An aspartate on a β-strand, lying between a hydrophobic patch and an acidic helix, is the most distinctive residue of this site on a RelE/ParE family toxin from Meiothermus. The binder is a nanobody, numbered sequentially rather than by an antibody scheme. All structures and binding outcomes here are predicted, not measured.

Target: MRIRIPPGVRQQIESAILSQPSADASHRLRRLLNRTFREIELFPESGRKHNRHREDMRVVLVGNYRLLYLVDVEADEVILVSFVFAGLPGDALD

Starting nanobody: DVQLQASGGGSVQAGGSLRLSCVASQNDILKYATGWYRQVPGSQRERVALIVGDNVVYAGSVEGRFTISRDNAKNSIYLQMNNLKPEDSAVYYCRALGRKTYWGQGTQVTVSS

The two are predicted to dock like this:
């Protein structure tokens, strides 16, 4: 499936990369994101369900961030929903 | 669960405008991805516009001409369709994604040259 990145999520990703403590950390996050995108394109249902009862929403971890995405089988696309710092408190994937 | 009621279709000349409405049965429509799809007979349904979280995605063929919006007070989503073209003629369906995929009934849009 092809990945669609809405402008708001693109901004979240760019902000996350810019907020890394070093250029090396920024490069690592970009590499993790690229790897994660390839895995989602090949295996869109491999991420955790966002809720046990929401079959079309998935969550994966990318470093210290949660990537939430929607699998839209009708459009044959994955749509990124959010990319936010997971943090220690409230880092529930459910 | 969510029930969807779509309306606002009709016939219009090219360059004209229409506004589609879809009323949800529950106030938590914001919990789900929600939007509009269309289908021409003999083709697969295509996504026209979708609200996902705080973001919106449009099909490239309608971007700049169509605007999806949400009115939480009325439990409704809308599709404002401007500068309509004959290729926009289709049955339009509203959709909510969530625990189950929910479809509204279709509303016909016909754009004549």

Initially, binder Y37, R47 and R95 converge on that aspartate, target D72. Binder V52 and L97 cover the patch formed by target L70, I79 and V81, while CDR3 runs beside the target's H53–D56 loop. Each step modifies the best design so far, called the parent sequence.

## Step 1: G53A

Relative to the parent sequence, G53A gives a roughly equivalent predicted binder. The CDR2 glycine has no persistent target contact, and the added methyl only grazes target V81, apparently too little to matter. The parent is retained.

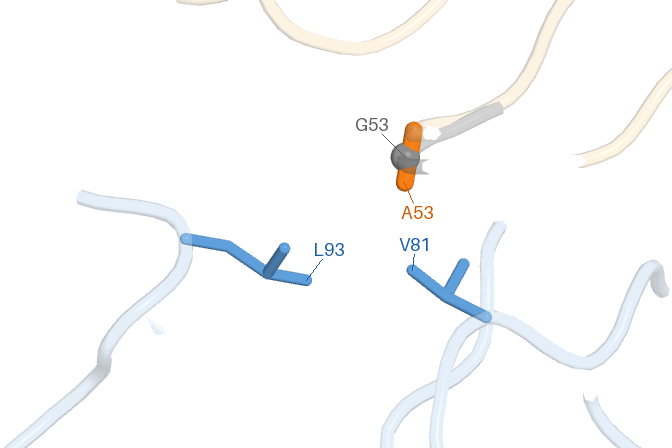
G53A near target V81 and L93, with the old side chain gray, the new one orange and target residues blue. Throughout, dashed lines are the polar contacts of just the one model drawn; only those that persist from model to model count as bonds in the text.

## Step 2: G98Y

In terms of predicted binding, G98Y is a large step backward and is discarded. The CDR3 glycine skims target R54, E55 and D56, whereas the tyrosine variant cannot be placed reliably. This position may lack room for a ring, or require glycine's backbone flexibility.

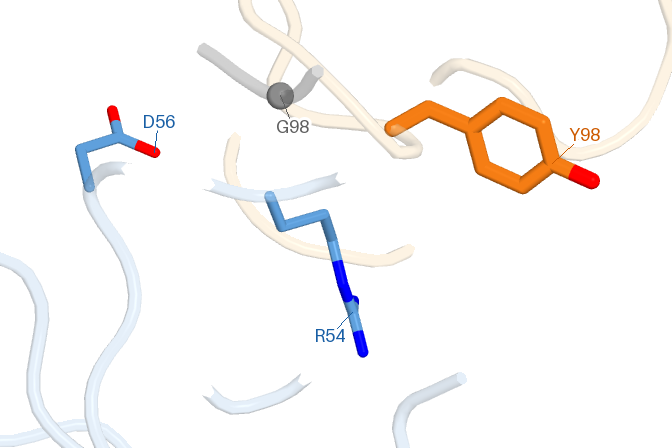
G98Y with target R54 and D56.

## Step 3: A33M, L50V and G98H

The A33M/L50V/G98H variant looks far worse than the parent in the model and is dropped. In the parent, binder A33 (CDR1) and L50 (CDR2) lightly touch target L70, with L50 also reaching target I79. No dependable complex emerges for the variant. Losing the glycine is a plausible cause, but the replacements cannot be separated.

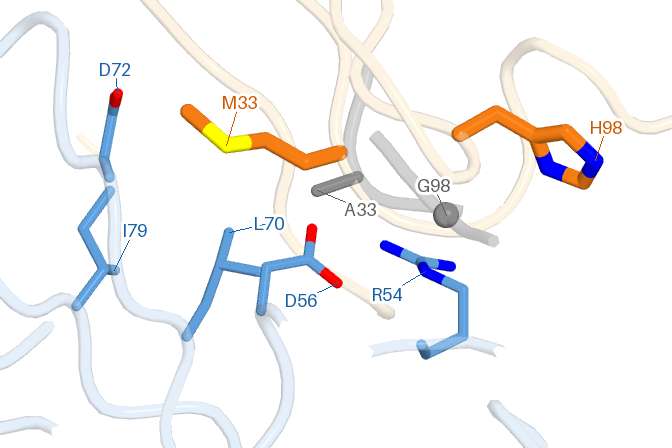
G98H and A33M with target R54, D56, L70, D72 and I79.

## Step 4: V52L, G53N and N55T

Together, the CDR2 replacements V52L, G53N and N55T have an unfavorable predicted effect and are rejected. In the parent, binder V52 rests on the hydrophobic patch, and binder N55 meets target P6 and hydrogen-bonds to the target G8 backbone. The variant's placement is uncertain, leaving the responsible change unidentified.

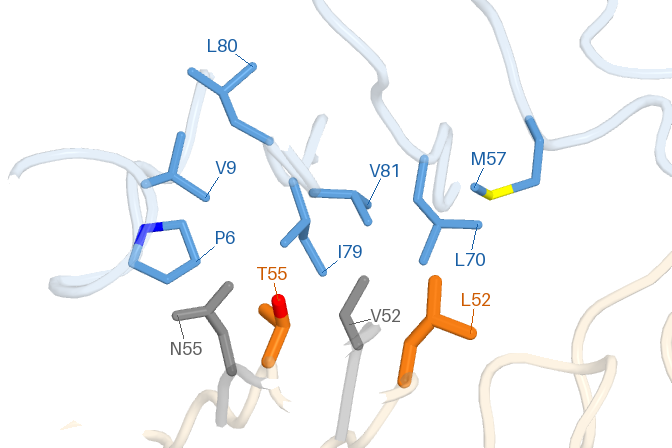
N55T and V52L with target P6, L70, I79 and V81.

## Step 5: K31Q, L50W and R99N

By the model's reckoning, K31Q/L50W/R99N binds far more weakly, so the parent stands. Before the change, the backbone of binder K31 (CDR1) hydrogen-bonds to target R54, and binder R99 (CDR3) brushes target H53. Afterward, no binding mode is convincing. Tryptophan might crowd the patch, although this is not tested alone.

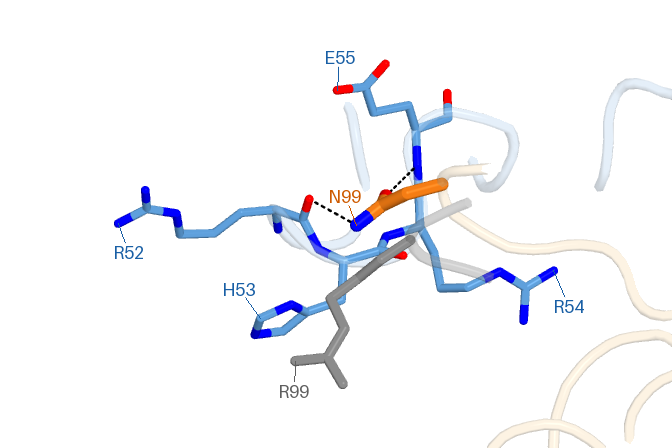
R99N with target R52, H53, R54 and E55.

## Step 6: L97F

Relative to the parent, L97F makes a far better predicted binder. The CDR3 leucine lies against target L70, while phenylalanine keeps that contact and extends to target D56 and D72. Its broad, flat ring probably fills the space between strand and loop more completely. This variant becomes the parent sequence.

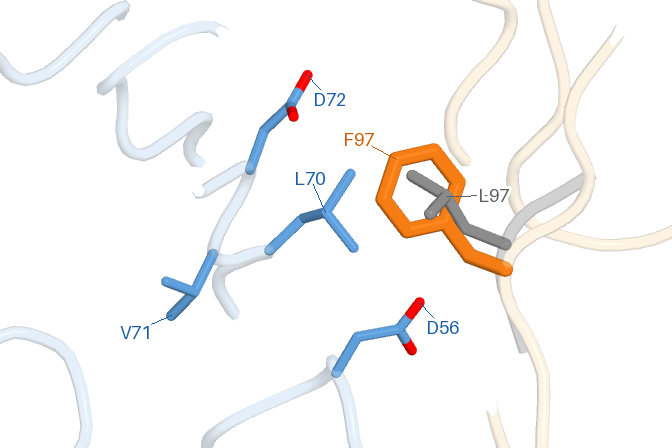
L97F with target D56, L70, V71 and D72.

## Step 7: G98R

For modelled binding, G98R is a major setback and is not kept. Binder G98 now makes a main-chain hydrogen bond with the backbone of target E55, but the arginine variant has no well-defined placement. Nearby target acids evidently do not compensate for losing glycine.

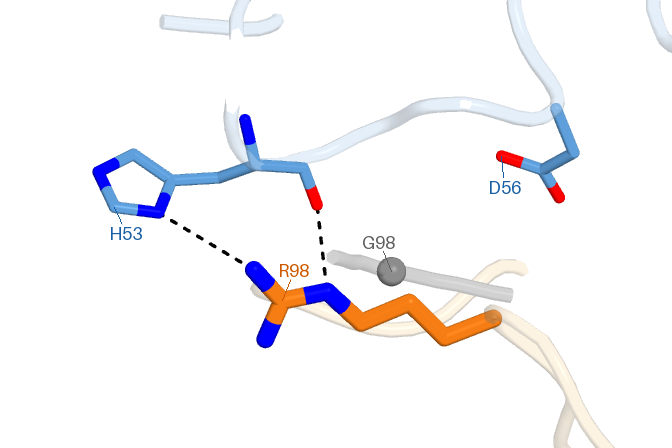
G98R with target H53 and D56.

## Step 8: R99Y

The R99Y variant looks about as good as the parent in the prediction and is not adopted. Both residues hydrogen-bond to target H53, backbone to backbone, and tyrosine also leans against that histidine. The main chain seems to supply the useful interaction.

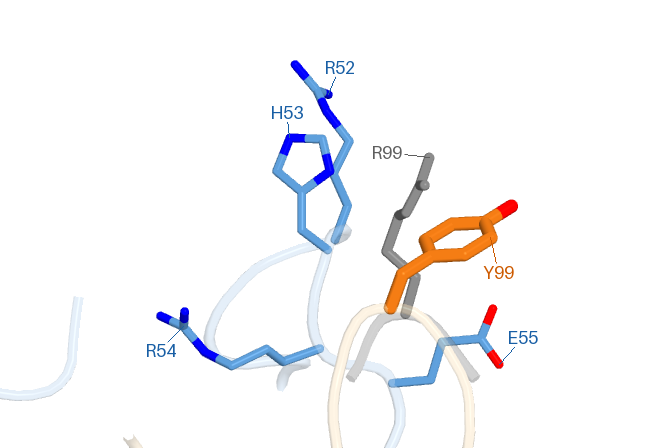
R99Y with target R52, H53, R54 and E55.

## Step 9: G98M

The computed effect of G98M is unfavorable, and the parent stays. The backbone bond to target E55 gives way to glancing contacts with target H53, R54 and E55. Binder Y32 and V57 gain contacts with target L93 and I79, respectively, but binder R45 loses its salt bridge to target E74. Even a flexible side chain appears to disturb the loop pairing.

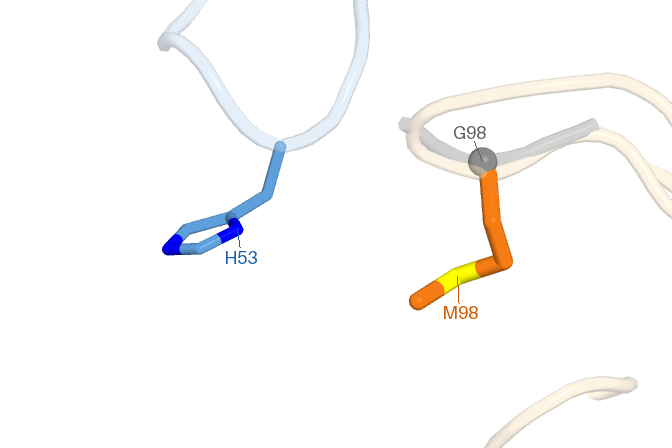
G98M with target H53.

## Step 10: R95V

The model rates R95V a weaker binder, and it is set aside. The CDR3 arginine forms a salt bridge with target D72, whereas short, uncharged valine holds no lasting contact. Binder F97 also leaves target D72, and binder R45 no longer rests against target E74, suggesting that the bridge steadies neighboring interactions.

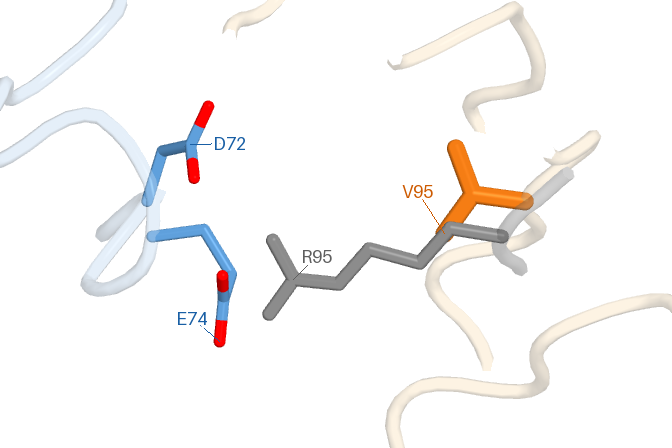
R95V with target D72 and E74.

## Step 11: V52W

Compared with the parent, V52W yields a poorer predicted binder and is discarded. Valine contacts target V81, and tryptophan adds target P6 and I79. However, binder N55 loses target P6, and the salt bridge from binder R45 to target E74 disappears. The bulky ring may gain surface at its neighbors' expense.

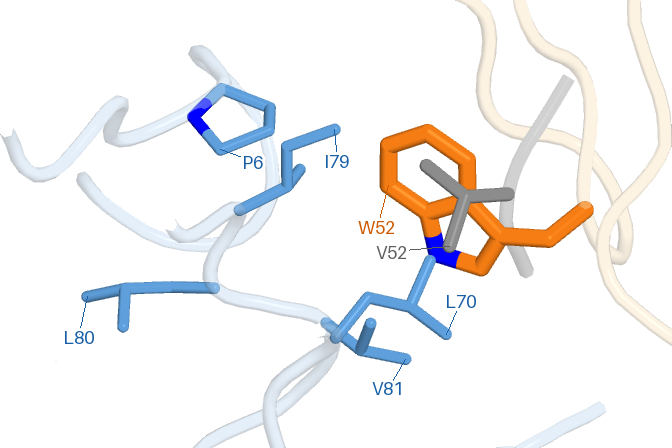
V52W with target P6, L70, I79 and V81.

## Step 12: Y58I

In predicted binding, Y58I is a step backward and is rejected. The tyrosine, in CDR2, touches target R4 only lightly in this parent, and isoleucine has no stable contact. Binder V52 gains target I79, while binder R45 loses its salt bridge to target E74. The small local change does not readily explain the result.

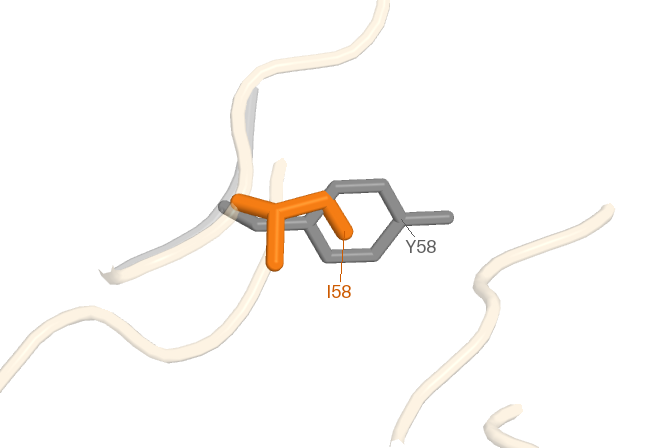
Close-up of Y58I, with no target residue near enough to be drawn.

## Step 13: L50E

The L50E variant looks worse than the parent in the model and is dropped. Glutamate exchanges leucine's faint contacts with target L70 and I79 for a salt bridge to target R4, and the nanobody shifts. New interactions include a salt bridge from binder R95 to target E74, but binder Y37 loses both its hydrogen bond to target D72 and its contact with target E74. The new charge pairs seemingly do not repay that displacement.

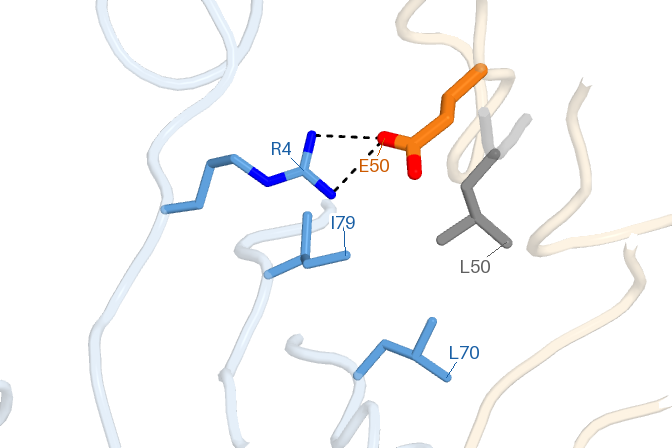
L50E with target R4, L70 and I79.

## Step 14: Y32F

Y32F has a favorable predicted effect. The CDR1 tyrosine lies against target R54, whereas phenylalanine settles against target M57 and V81, although binder F97 loses contact with target D72. Removing the hydroxyl probably suits the ring to these nonpolar side chains. The variant becomes the parent sequence.

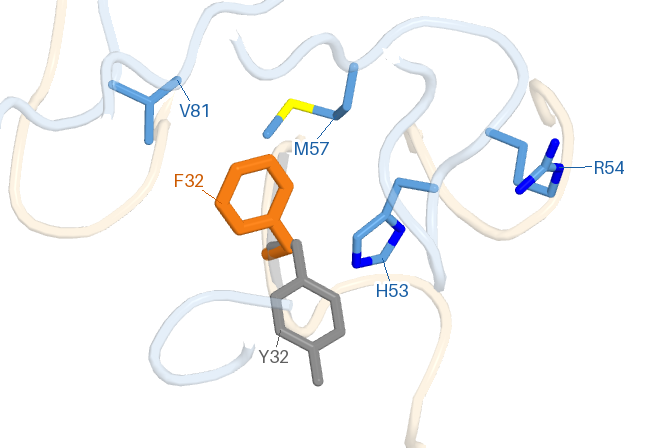
Y32F with target H53, R54, M57 and V81.

## Step 15: V57W, Y58Q and K100Y

As modelled, V57W/Y58Q/K100Y is a far weaker binder and is not carried forward. In the parent, binder V57 (CDR2) contacts target R4, the binder Y58 backbone hydrogen-bonds to that arginine, and binder K100 (CDR3) grazes target E55. The variant lacks a reliable placement, so contacts cannot identify the cause.

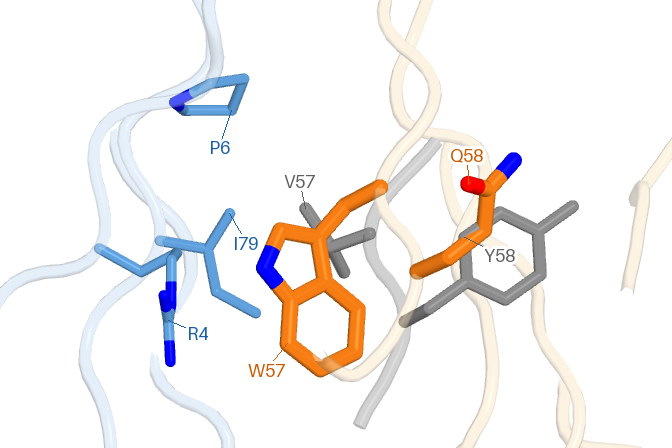
V57W and Y58Q with target R4, P6 and I79.

## Step 16: R95K

Relative to the parent, R95K makes a poorer predicted binder and is rejected. Lysine preserves the salt bridge to target D72, and binder F97 regains that aspartate, but binder N55 loses its hydrogen bond to the target G8 backbone. Considered alongside R95V, this suggests that arginine's reach or hydrogen-bonding geometry matters as well as its charge.

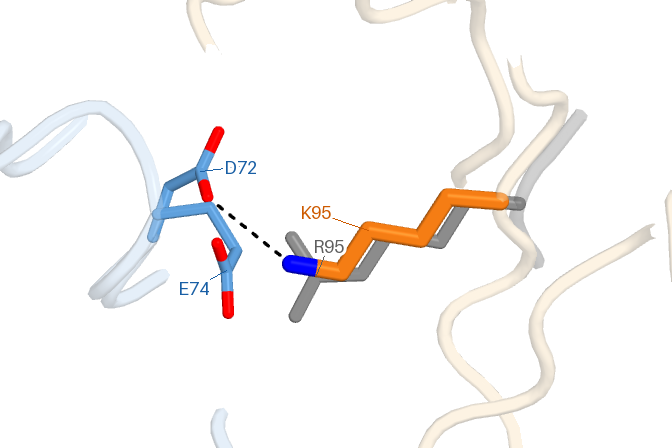
R95K with target D72 and E74.

## Step 17: G53A, R99D and T101S

In terms of predicted binding, G53A, R99D and T101S together are an improvement and are kept. Binder A53 grazes target V81, and binder D99 turns light loop contacts into a backbone bond with target H53. In CDR3, S101 gives up threonine's hydrogen bonds to target E55 and D56, barely reaching the latter. Meanwhile, binder G98 regains its backbone bond to target E55, binder V52 gains target L70, and binder N55 switches its hydrogen bond from the backbone of target G8 to that of V81. Better loop pairing may underlie the gain, but no single replacement can be credited.

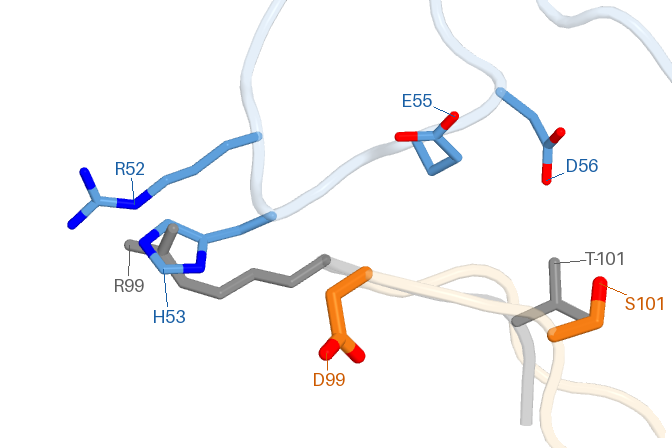
R99D and T101S with target R52, H53, E55 and D56.

## What the predictions favor

The best design carries Y32F, G53A, L97F, R99D and T101S. It has a confidently modelled interface and is predicted to bind far better than the starting nanobody.

Final sequence: DVQLQASGGGSVQAGGSLRLSCVASQNDILKFATGWYRQVPGSQRERVALIVADNVVYAGSVEGRFTISRDNAKNSIYLQMNNLKPEDSAVYYCRAFGDKSYWGQGTQVTVSS

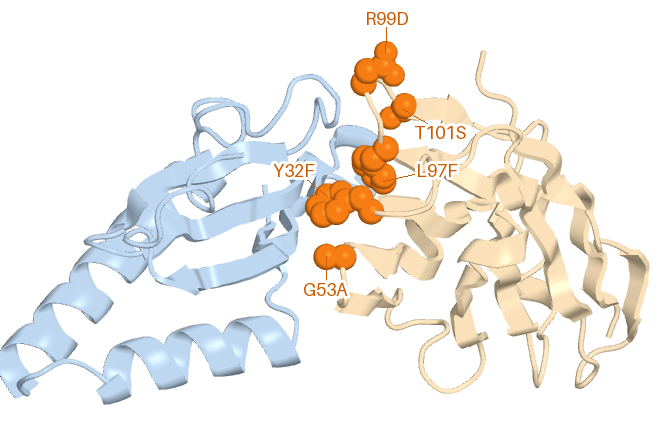
The final complex, with the target pale blue, the binder pale orange and side chains differing from the start shown as orange spheres.

On the target's acidic face, the predictions favor arginine at binder position 95 opposite D72. Binder framework residues complete this face: R47 pairs with target D72 and E77, Y37 hydrogen-bonds to target D72, and R45 and W103 meet target E74.

The hydrophobic surface formed by target M57, L70, I79 and V81 favors phenylalanine at binder positions 32 and 97, with compact valine at 52. The target's H53–E55 segment is engaged through the binder's backbone, favoring glycine at 98 while tolerating varied side chains at 99.

The predictions argue against replacing binder G98 with larger residues, substituting valine or lysine for R95, or introducing tryptophan at 52, glutamate at 50 or isoleucine at 58. Added contacts appear to help only when the established interface stays largely in place.